# Shaping a helical minibinder against an Entotheonella response regulator

The target, a response regulatory domain-containing protein from Entotheonella: MKTRILFVDDEPNLLYGLQRLLRPMREQWEMYFATNGREAMELMQQNPCEVVVTDLFMPEQEGLETIMALRLKHPDTKIVAISGGGYQSKFTRALDIATKIVATSTLQKPFSSQQMIHVLQEVIHV

The starting minibinder, 64 residues long: SFKQMLRIMAKLEILLEIVEDEYEEVKESSDPGSSEDEEKLEELKEVIEFLEKMLRIMRRLMRQ

Here is the predicted structure of the unmutated complex.
């Protein structure tokens, strides 16, 4: 049975890019895509996924609300939070700590397909 | 799960206090017009706002 993974991002082009980048995993992963938190929660109801990948900084706090709703309604689901990168200061560490408190794992932009695959494989096999 | 959410909230509240203390420390020692200090304060403010948003969302969901 394939592992079910849901990707949530409000940019459709990023989701199309992920679909292409992760095509080599199609025999092992069944991948679902949502452009917002409401769609993501509806998909989870119909197709419970083992892993959800979401951008924490989606507009209007939607990313945060989605993560918290998943923690409440789907407590066994693993969460990979995508965060913005490029900060070189001490407070970037504080933001990383906060993200790791609410998510199972994190992945900082920009990332390669190998980084995404690695993070997902680690989270799936915990 | 409510216990999991409470543990997360407690950790976030501690982190928020740490970042707020750091913000005030930088603010008190900053030179007016320093672009480096202004950038630090803005970055710390962003983290504070993020943590406050997380705590607000968690409190709202726990009332449901």
């Amino acid at each position: 049975m394939k592992t079910r993974i849901l990707f949530v991002d409000d940019e459709p082009n990023l989701l199309y890019g992920l679909q292409r980048l992760l095509r080599p995993m199609r025999e092992q992963w069944e991948m679902y895509f949502a452009t917002n938190g409401r769609e993501a929660m509806e998909l989870m109801q119909q197709n419970p996924c083992e892993v959800v990948v979401t951008d924490l900084f989606m507009p209007e706090q939607e990313g945060l609300e989605t993560i918290m709703a998943l923690r409440l309604k789907h407590p066994d689901t693993k969460i990979v939070a995508i965060s913005g990168g490029g900060y070189q200061s001490k407070f970037t560490r504080a933001l990383d700590i906060a993200t790791k408190i609410v998510a199972t794992s994190t992945l900082q932009k920009p990332f390669s397909s190998q980084q995404m695959i690695h993070v997902l494989q680690e989270v799936i096999h915990v | 799960s409510f216990k999991q959410m409470l543990r997360i909230m407690a950790k976030l509240e501690i982190l928020l206090e740490i970042v707020e203390d750091e913000y005030e420390e930088v603010k008190e020692s900053s030179d007016p017009g320093s672009s480096e200090d202004e950038e630090k304060l803005e970055e710390l403010k962003e983290v504070i706002e993020f943590l406050e948003k997380m705590l607000r969302i968690m409190r709202r969901l726990m009332r449901q």

The site was mostly helical. One stretch of the target ran from Leu64 to Leu72 and another from Lys90 to Val102, with loop residues such as Gln61, Pro75 and Tyr87 around them. Every structure and binding effect described here was inferred by computation, not observed in an experiment.

Each trial applied one or more swaps to the current lead, the best design up to that point. Swaps always refer to binder residues.

## Around the target's Arg71 and Ile101

The first trial combined Ile8 to Tyr with Glu46 to Gln, and the pair was predicted to help binding. The starting design had no reliable placement on the target. Now Tyr8, on the binder's first helix, lay against the target's Arg71, Ile101 and Val102, while Gln46, on the second helix, made no lasting contact. Tyrosine's broad ring and polar tip plausibly suited this mixed surface, though neither swap was tested alone. Both were carried forward.

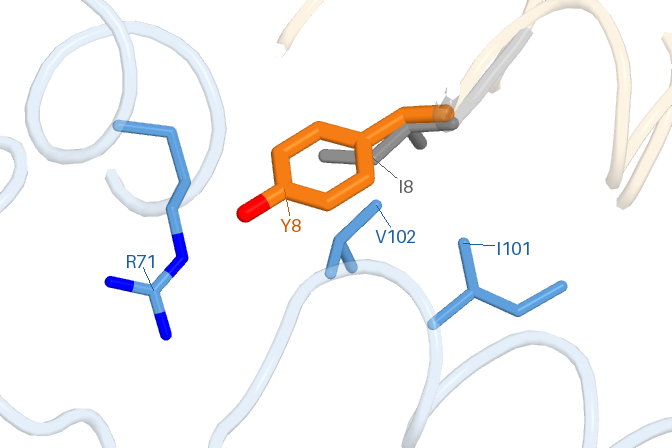
Ile8 to Tyr beside the target's Arg71, Ile101 and Val102, with the old side chain in gray, the new one in orange and target residues in blue. Only one of the repeated predictions is pictured each time, with dashes for its possible hydrogen bonds; the text follows the consensus of the predictions, so the two can differ.

Given Leu12 to Val, Glu43 to Gln and Met58 to Leu, predicted binding dropped. Leu12 had rested on the target's Ala98 and Ile101, Glu43 had grazed its Tyr87, and Met58 had met its Met68. The variant could not be placed with confidence. A shorter side chain at position 12 may have cost hydrophobic contact, but any of the swaps could have been responsible.

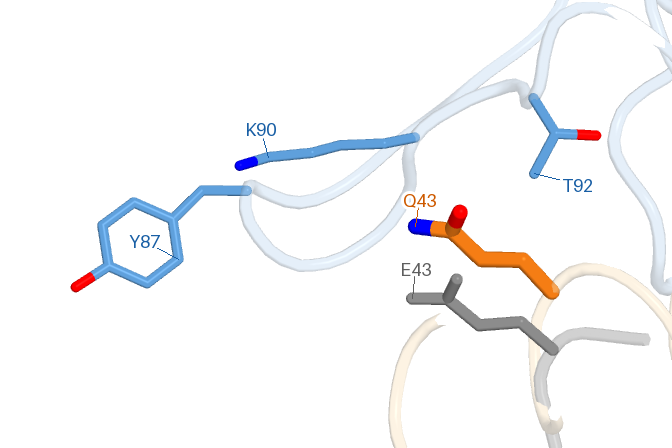
Glu43 to Gln, with the target's Tyr87, Lys90 and Thr92.

## The Met68 helix and the binder's outskirts

Ile57 to Thr, compared with the current lead, produced looser predicted binding. The isoleucine had covered the target's Gln61, Leu64, Glu65 and Met68, and with threonine the complex had no dependable arrangement. This version of the binder apparently relied on that nonpolar cover, which a smaller, hydroxyl-bearing side chain would reduce.

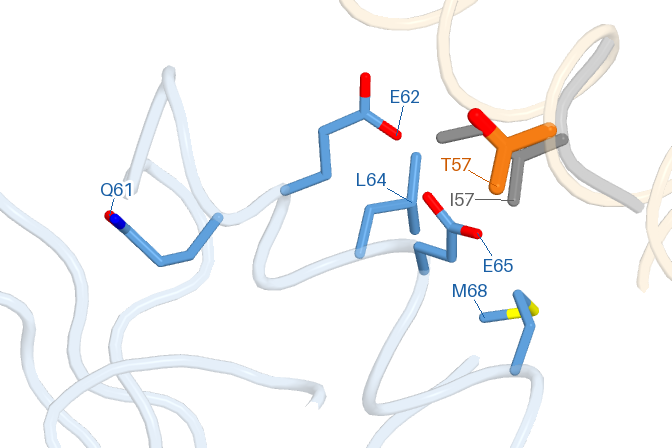
Ile57 to Thr among the target's Gln61, Glu62, Leu64, Glu65 and Met68.

The variant with Val47 to Gly and Leu61 to Val performed on par with the current lead in the predictions. Position 47 only skimmed the target's Ala94 either way, with glycine also brushing Thr92. Val61 kept the target's Met68 and added Leu72, but the binder's Met54 and Ile57 lost Met68, and Tyr8 lost Val102. Gains and losses may have cancelled, and the lead stayed unchanged.

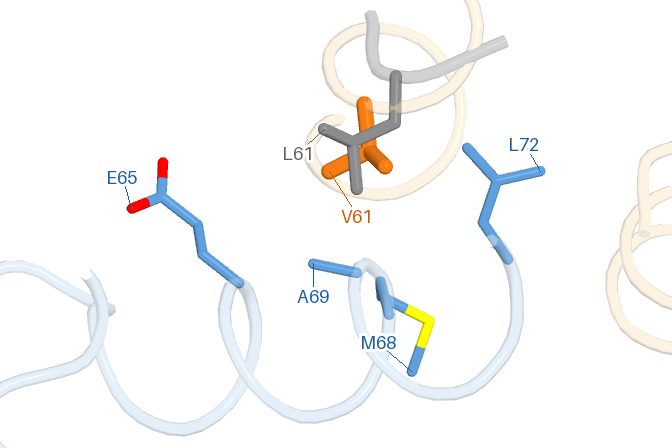
Leu61 to Val near the target's Glu65, Met68, Ala69 and Leu72.

Val26 to Ile was computed to be binding-neutral. Neither side chain made steady contact with the target, so the extra carbon had little to act on. The binder's Gln46 did pick up the target's Phe91, but the swap was not kept.

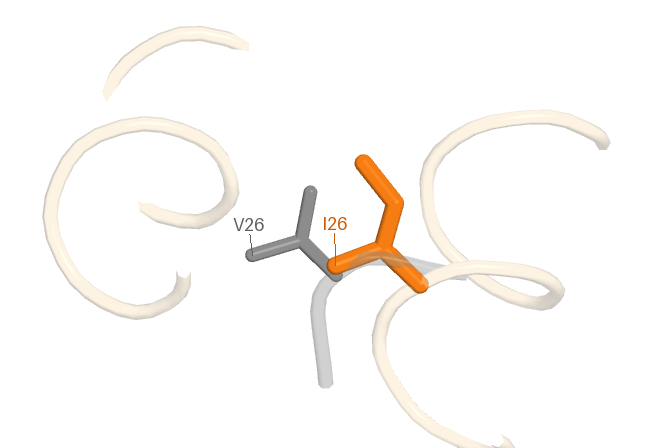
Val26 to Ile, with no target residue close enough to be drawn.

With Met58 to Ala, modelled binding rose. Methionine had pressed on the target's Met68, which alanine only grazed. Elsewhere, the binder's Phe50 and Leu51 gained the target's Ala98 and Leu61 gained Ala69, although Leu12 lost Ala98 and Met54 lost Met68. Removing bulk probably let the second helix settle differently, and alanine is also a good helix former. This became the current lead.

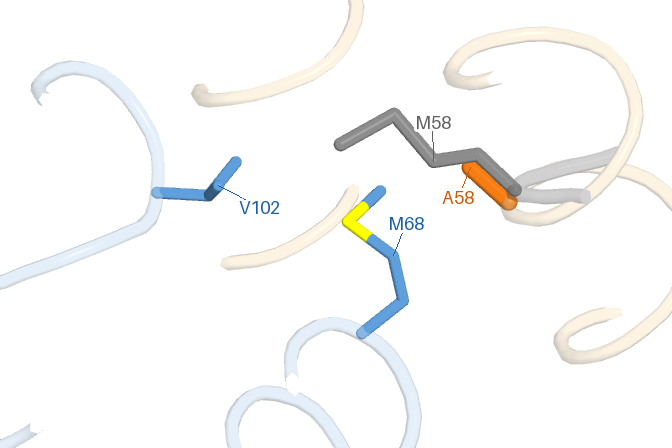
Met58 to Ala beside the target's Met68 and Val102.

## The hydrophobic middle, from Leu64 to Ile101

Lys11 to Arg produced predicted binding equivalent to the current lead's. Both side chains lay on the target's Ile101, presumably through their hydrocarbon stems, and both carry a positive charge. The binder's Tyr8 lost a hydrogen bond to the target's Arg71 at no evident cost. The lead kept its lysine.

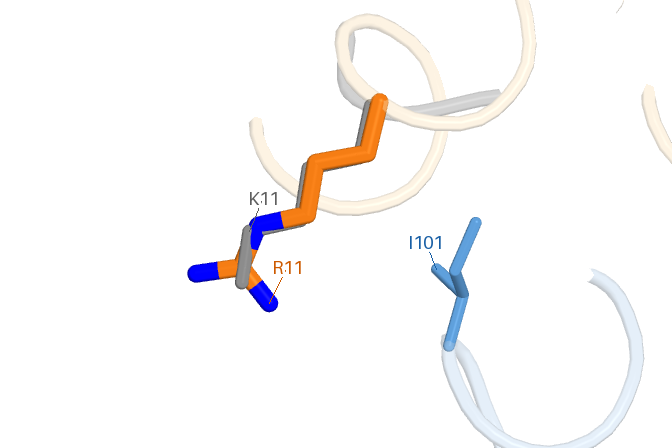
Lys11 to Arg next to the target's Ile101.

The variant carrying Leu15 to Tyr, Met54 to Val and Ile57 to Phe was predicted to perform worse than the current lead. Tyr15 traded the target's Ala98 and Ile101 for Ala94 and Ile97. Val54 held Leu64 but lost methionine's reach to Ala98 and Val102, and the new Phe57 kept Glu65 while losing Leu64 and Met68. Despite some gains elsewhere, thinner packing across the middle was a likely cause, with no single swap clearly to blame.

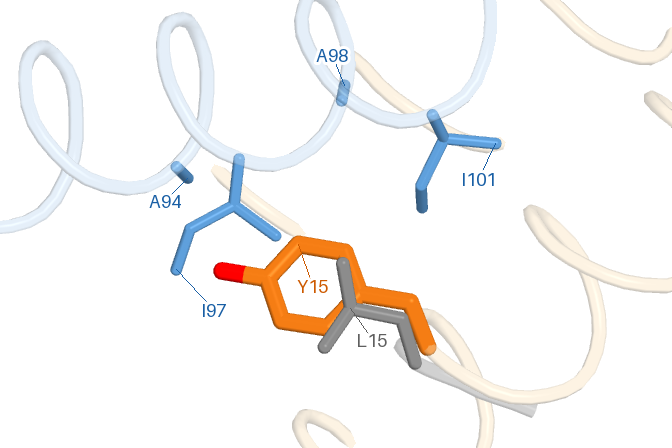
Leu15 to Tyr by the target's Ala94, Ile97, Ala98 and Ile101.

Lys40 to Gln with Met54 to Phe was predicted to hinder binding severely. Position 40 touched the target's Phe91 before and after. Phe54 kept Leu64 and Val102 but exchanged Ala98 for Met68. The binder's Phe50 also lost the target's Ala98, Met5 lost Arg71 and Glu43 lost Phe91. A rigid ring may have fitted poorly where flexible methionine had adapted, though the accompanying swap left that uncertain.

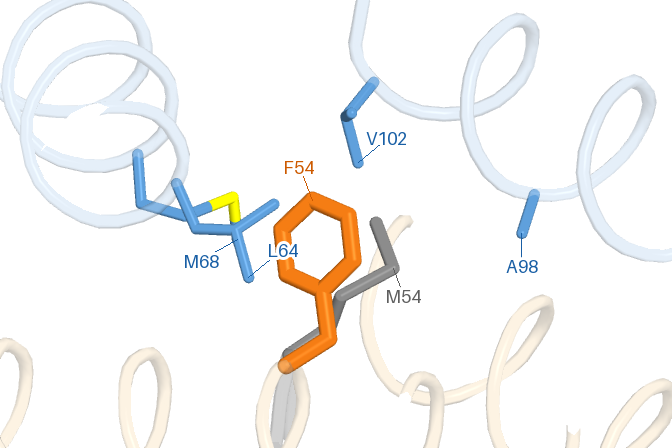
Met54 to Phe among the target's Leu64, Met68, Ala98 and Val102.

Given Ile57 to Val, Arg60 to Trp and Leu61 to Phe, computed binding fell steeply, and no trustworthy complex emerged. Ile57 had covered the target's Leu64, Glu65 and Met68, Arg60 had formed a salt bridge with its Glu65, and Leu61 had sat on its Met68 and Ala69. Removing the charge pair while adding large rings could have spoiled this end of the interface, but the effects could not be separated.

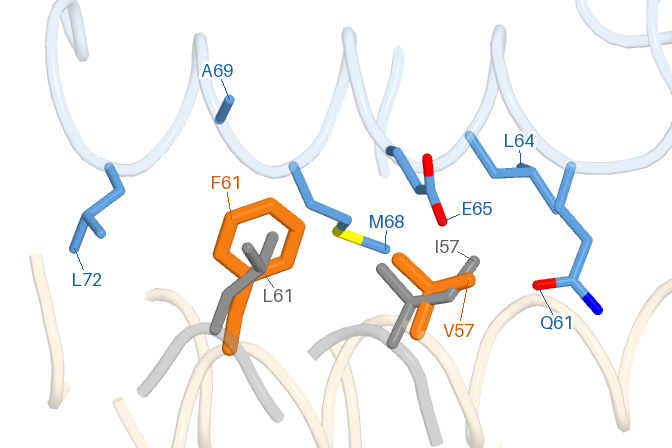
Ile57 to Val and Leu61 to Phe, with the target's Gln61, Leu64, Glu65, Met68, Ala69 and Leu72.

## The Leu72 edge and the patch around Ala98

Phe2 to Thr left predicted binding equivalent to the current lead's. Either residue merely brushed the target's Leu72, suggesting that the ring had contributed little at this edge. The swap was not adopted.

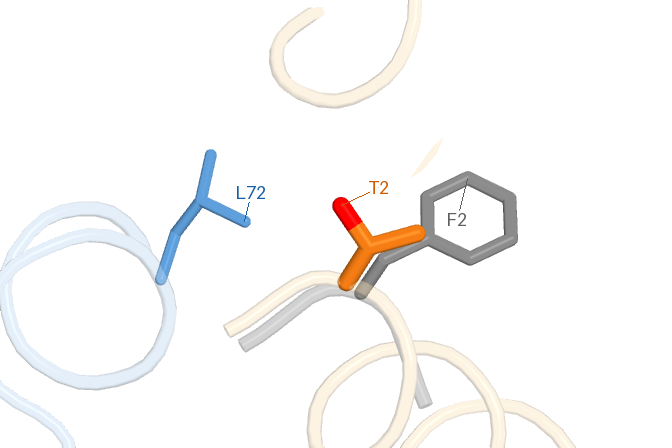
Phe2 to Thr near the target's Leu72.

The Phe50 to Leu variant performed far worse than the current lead in the modelling. Phenylalanine had spanned the target's Leu56, Leu64, Leu95 and Ala98, whereas leucine reached only Leu95. Other binder residues loosened too: Tyr8 lost the target's Ile101, Leu51 lost Ala98 and Ile57 lost Leu64. Because this swap stood alone, it was good evidence that being hydrophobic was not enough here. The pocket seemed to need the ring's breadth.

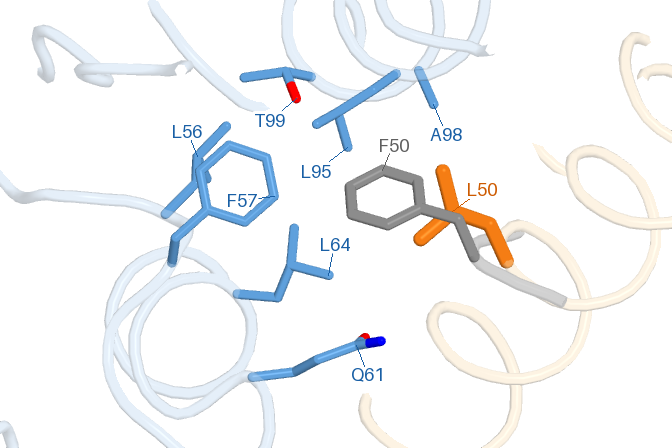
Phe50 to Leu amid the target's Leu56, Phe57, Gln61, Leu64, Leu95, Ala98 and Thr99.

Leu15 to Phe was predicted to help binding. Leucine had touched the target's Ala98 and Ile101, and phenylalanine kept both while extending over Ala94 and Ile97. The target's small alanines probably left room for a flat ring. Tyrosine had covered less of this patch, perhaps because of its hydroxyl or the swaps that came with it. Although the binder's Glu43 lost the target's Phe91, this became the current lead.

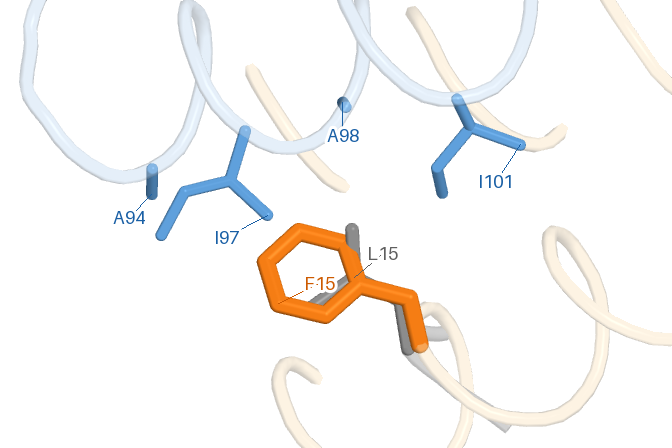
Leu15 to Phe over the target's Ala94, Ile97, Ala98 and Ile101.

## The rims at Arg71 and Lys90

With Met5 to Gln and Gln46 to Trp, predicted binding dropped sharply. Met5 had lain across the target's Met68, Arg71 and Leu72, while Gln5 held only Leu72, adding a hydrogen bond to its backbone. Position 46 went from grazing the target's Tyr87 to resting on Leu95. The binder's Ser1 lost its backbone hydrogen bonds to the target's Arg71 and Leu72, and Tyr8 exchanged its bond to Arg71 for one to the Ile101 backbone. The first helix may have slipped without methionine's packing, though the tryptophan could also have been responsible.

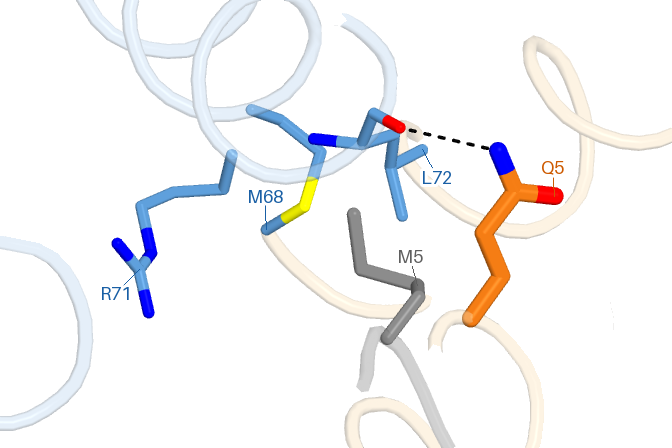
Met5 to Gln beside the target's Met68, Arg71 and Leu72.

Glu39 to Lys, Lys40 to Asp and Val47 to Gly together produced tighter predicted binding than the current lead. Position 39 stayed clear of the target. Asp40 met the target's Lys90, which Lys40 had not touched, and Gly47 gave up valine's packing on Ala94 and Leu95, only skimming Phe91 and Ala94. The binder's Glu22 gained a salt bridge to that same Lys90, and Glu43 reached the target's Ser89. Replacing a positive charge with a negative one near a lysine was a plausible benefit, but it was not isolated. All three swaps were kept.

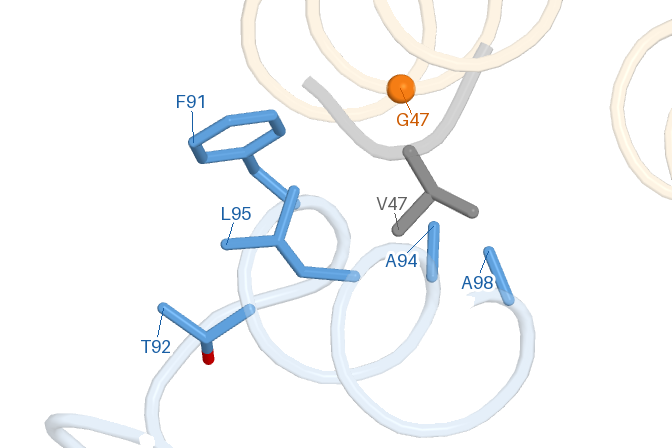
Val47 to Gly near the target's Phe91, Thr92, Ala94, Leu95 and Ala98.

The variant with Ser1 to Lys, Gly47 to Gln and Ile57 to Asp was predicted to perform far worse than the current lead, and its position on the target was uncertain. Ser1 had touched the target's Pro75 and made backbone hydrogen bonds to Arg71 and Leu72. Gly47 had skimmed the target's Phe91 and Ala94, and Ile57 had covered its Gln61, Glu65 and Met68. Aspartate beside the negative Glu65 was one suspect, as were a lysine near the positive Arg71 and added bulk at position 47.

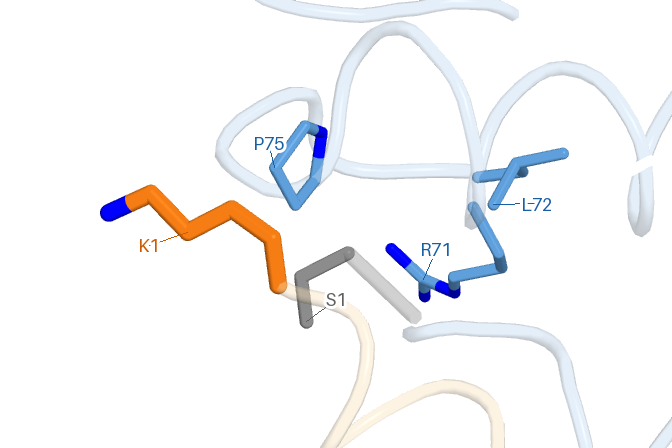
Ser1 to Lys by the target's Arg71, Leu72 and Pro75.

## Along Glu65, Met68 and Leu72

Lys3 to Arg, Lys11 to Gln and Leu61 to Val were jointly predicted to help binding. Position 3 had no steady partner, and Gln11 lay on the target's Ile101 as lysine had. Val61 kept the target's Met68 and Ala69 and added Leu72, while the binder's Leu51 regained Ala98 and Ala58 closed on Met68. The compact valine may have allowed a closer fit, but it had appeared earlier in a neutral pair, so any benefit may have depended on context. The trio became the current lead.

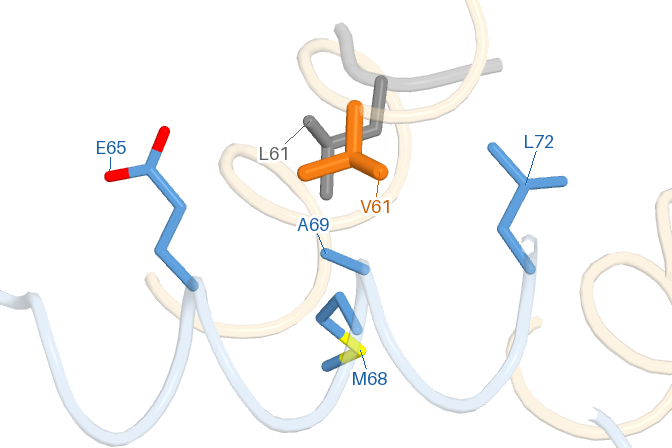
Leu61 to Val alongside the target's Glu65, Met68, Ala69 and Leu72.

Given Gln4 to Leu, Lys53 to Leu and Ile57 to Thr, modelled binding stayed level. Leu4 brushed the target's Pro75 but no longer Arg71. Leu53 kept lysine's contact with the target's Gln61 and added Leu64. Thr57 held Leu64 and Glu65 but lost Met68, and the binder's Val61 lost Leu72. Threonine alone had been harmful earlier, so Leu53 or the improved interface may have compensated here. These swaps were not kept.

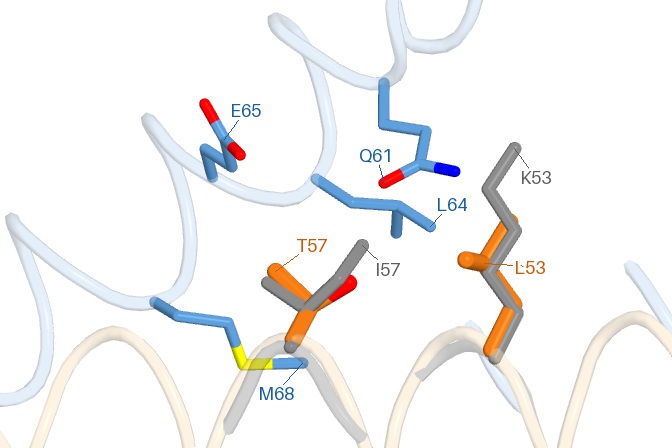
Ile57 to Thr and Lys53 to Leu, with the target's Gln61, Leu64, Glu65 and Met68.

## What this target wants

The best design carried Arg3, Tyr8, Gln11, Phe15, Lys39, Asp40, Gln46, Gly47, Ala58 and Val61 as its changes. It had a confidently modelled interface and far better predicted binding than the start.

Its sequence: SFRQMLRYMAQLEIFLEIVEDEYEEVKESSDPGSSEDEKDLEELKQGIEFLEKMLRIARRVMRQ

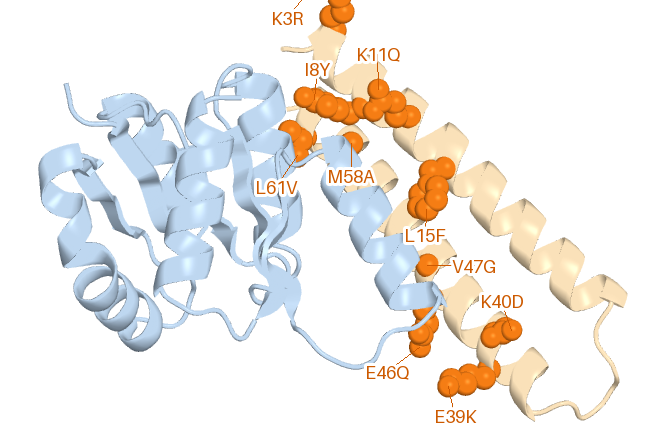
The whole final complex, with the target in pale blue, the binder in pale orange and side chains that differ from the start as orange spheres.

The predictions favored a hydrophobic middle supplied by both binder helices. Single swaps gave the clearest guidance: phenylalanine at position 50 for the pocket around the target's Leu64, Leu95 and Ala98, phenylalanine at 15 over its Ala94, Ile97 and Ala98, and a small residue at 58 facing its Met68. Isoleucine was the safest choice at 57, although threonine was tolerated in one setting.

On evidence from contacts and grouped swaps, the models also favored Tyr8 against the target's Arg71, Ile101 and Val102, flexible methionines at 5 and 54, and aliphatic side chains at 12 and 61. At the rims they favored complementary charges, with the binder's Arg60 facing the target's Glu65, and its Glu22, Asp40 and Glu43 around the target's Lys90. Binder positions 2, 11 and 26 appeared forgiving.

The predictions argued most firmly against shrinking the ring at position 50. More tentatively, they discouraged large rings at 54, 57, 60 and 61, a polar residue at 5, and a negative charge at 57 beside the target's Glu65.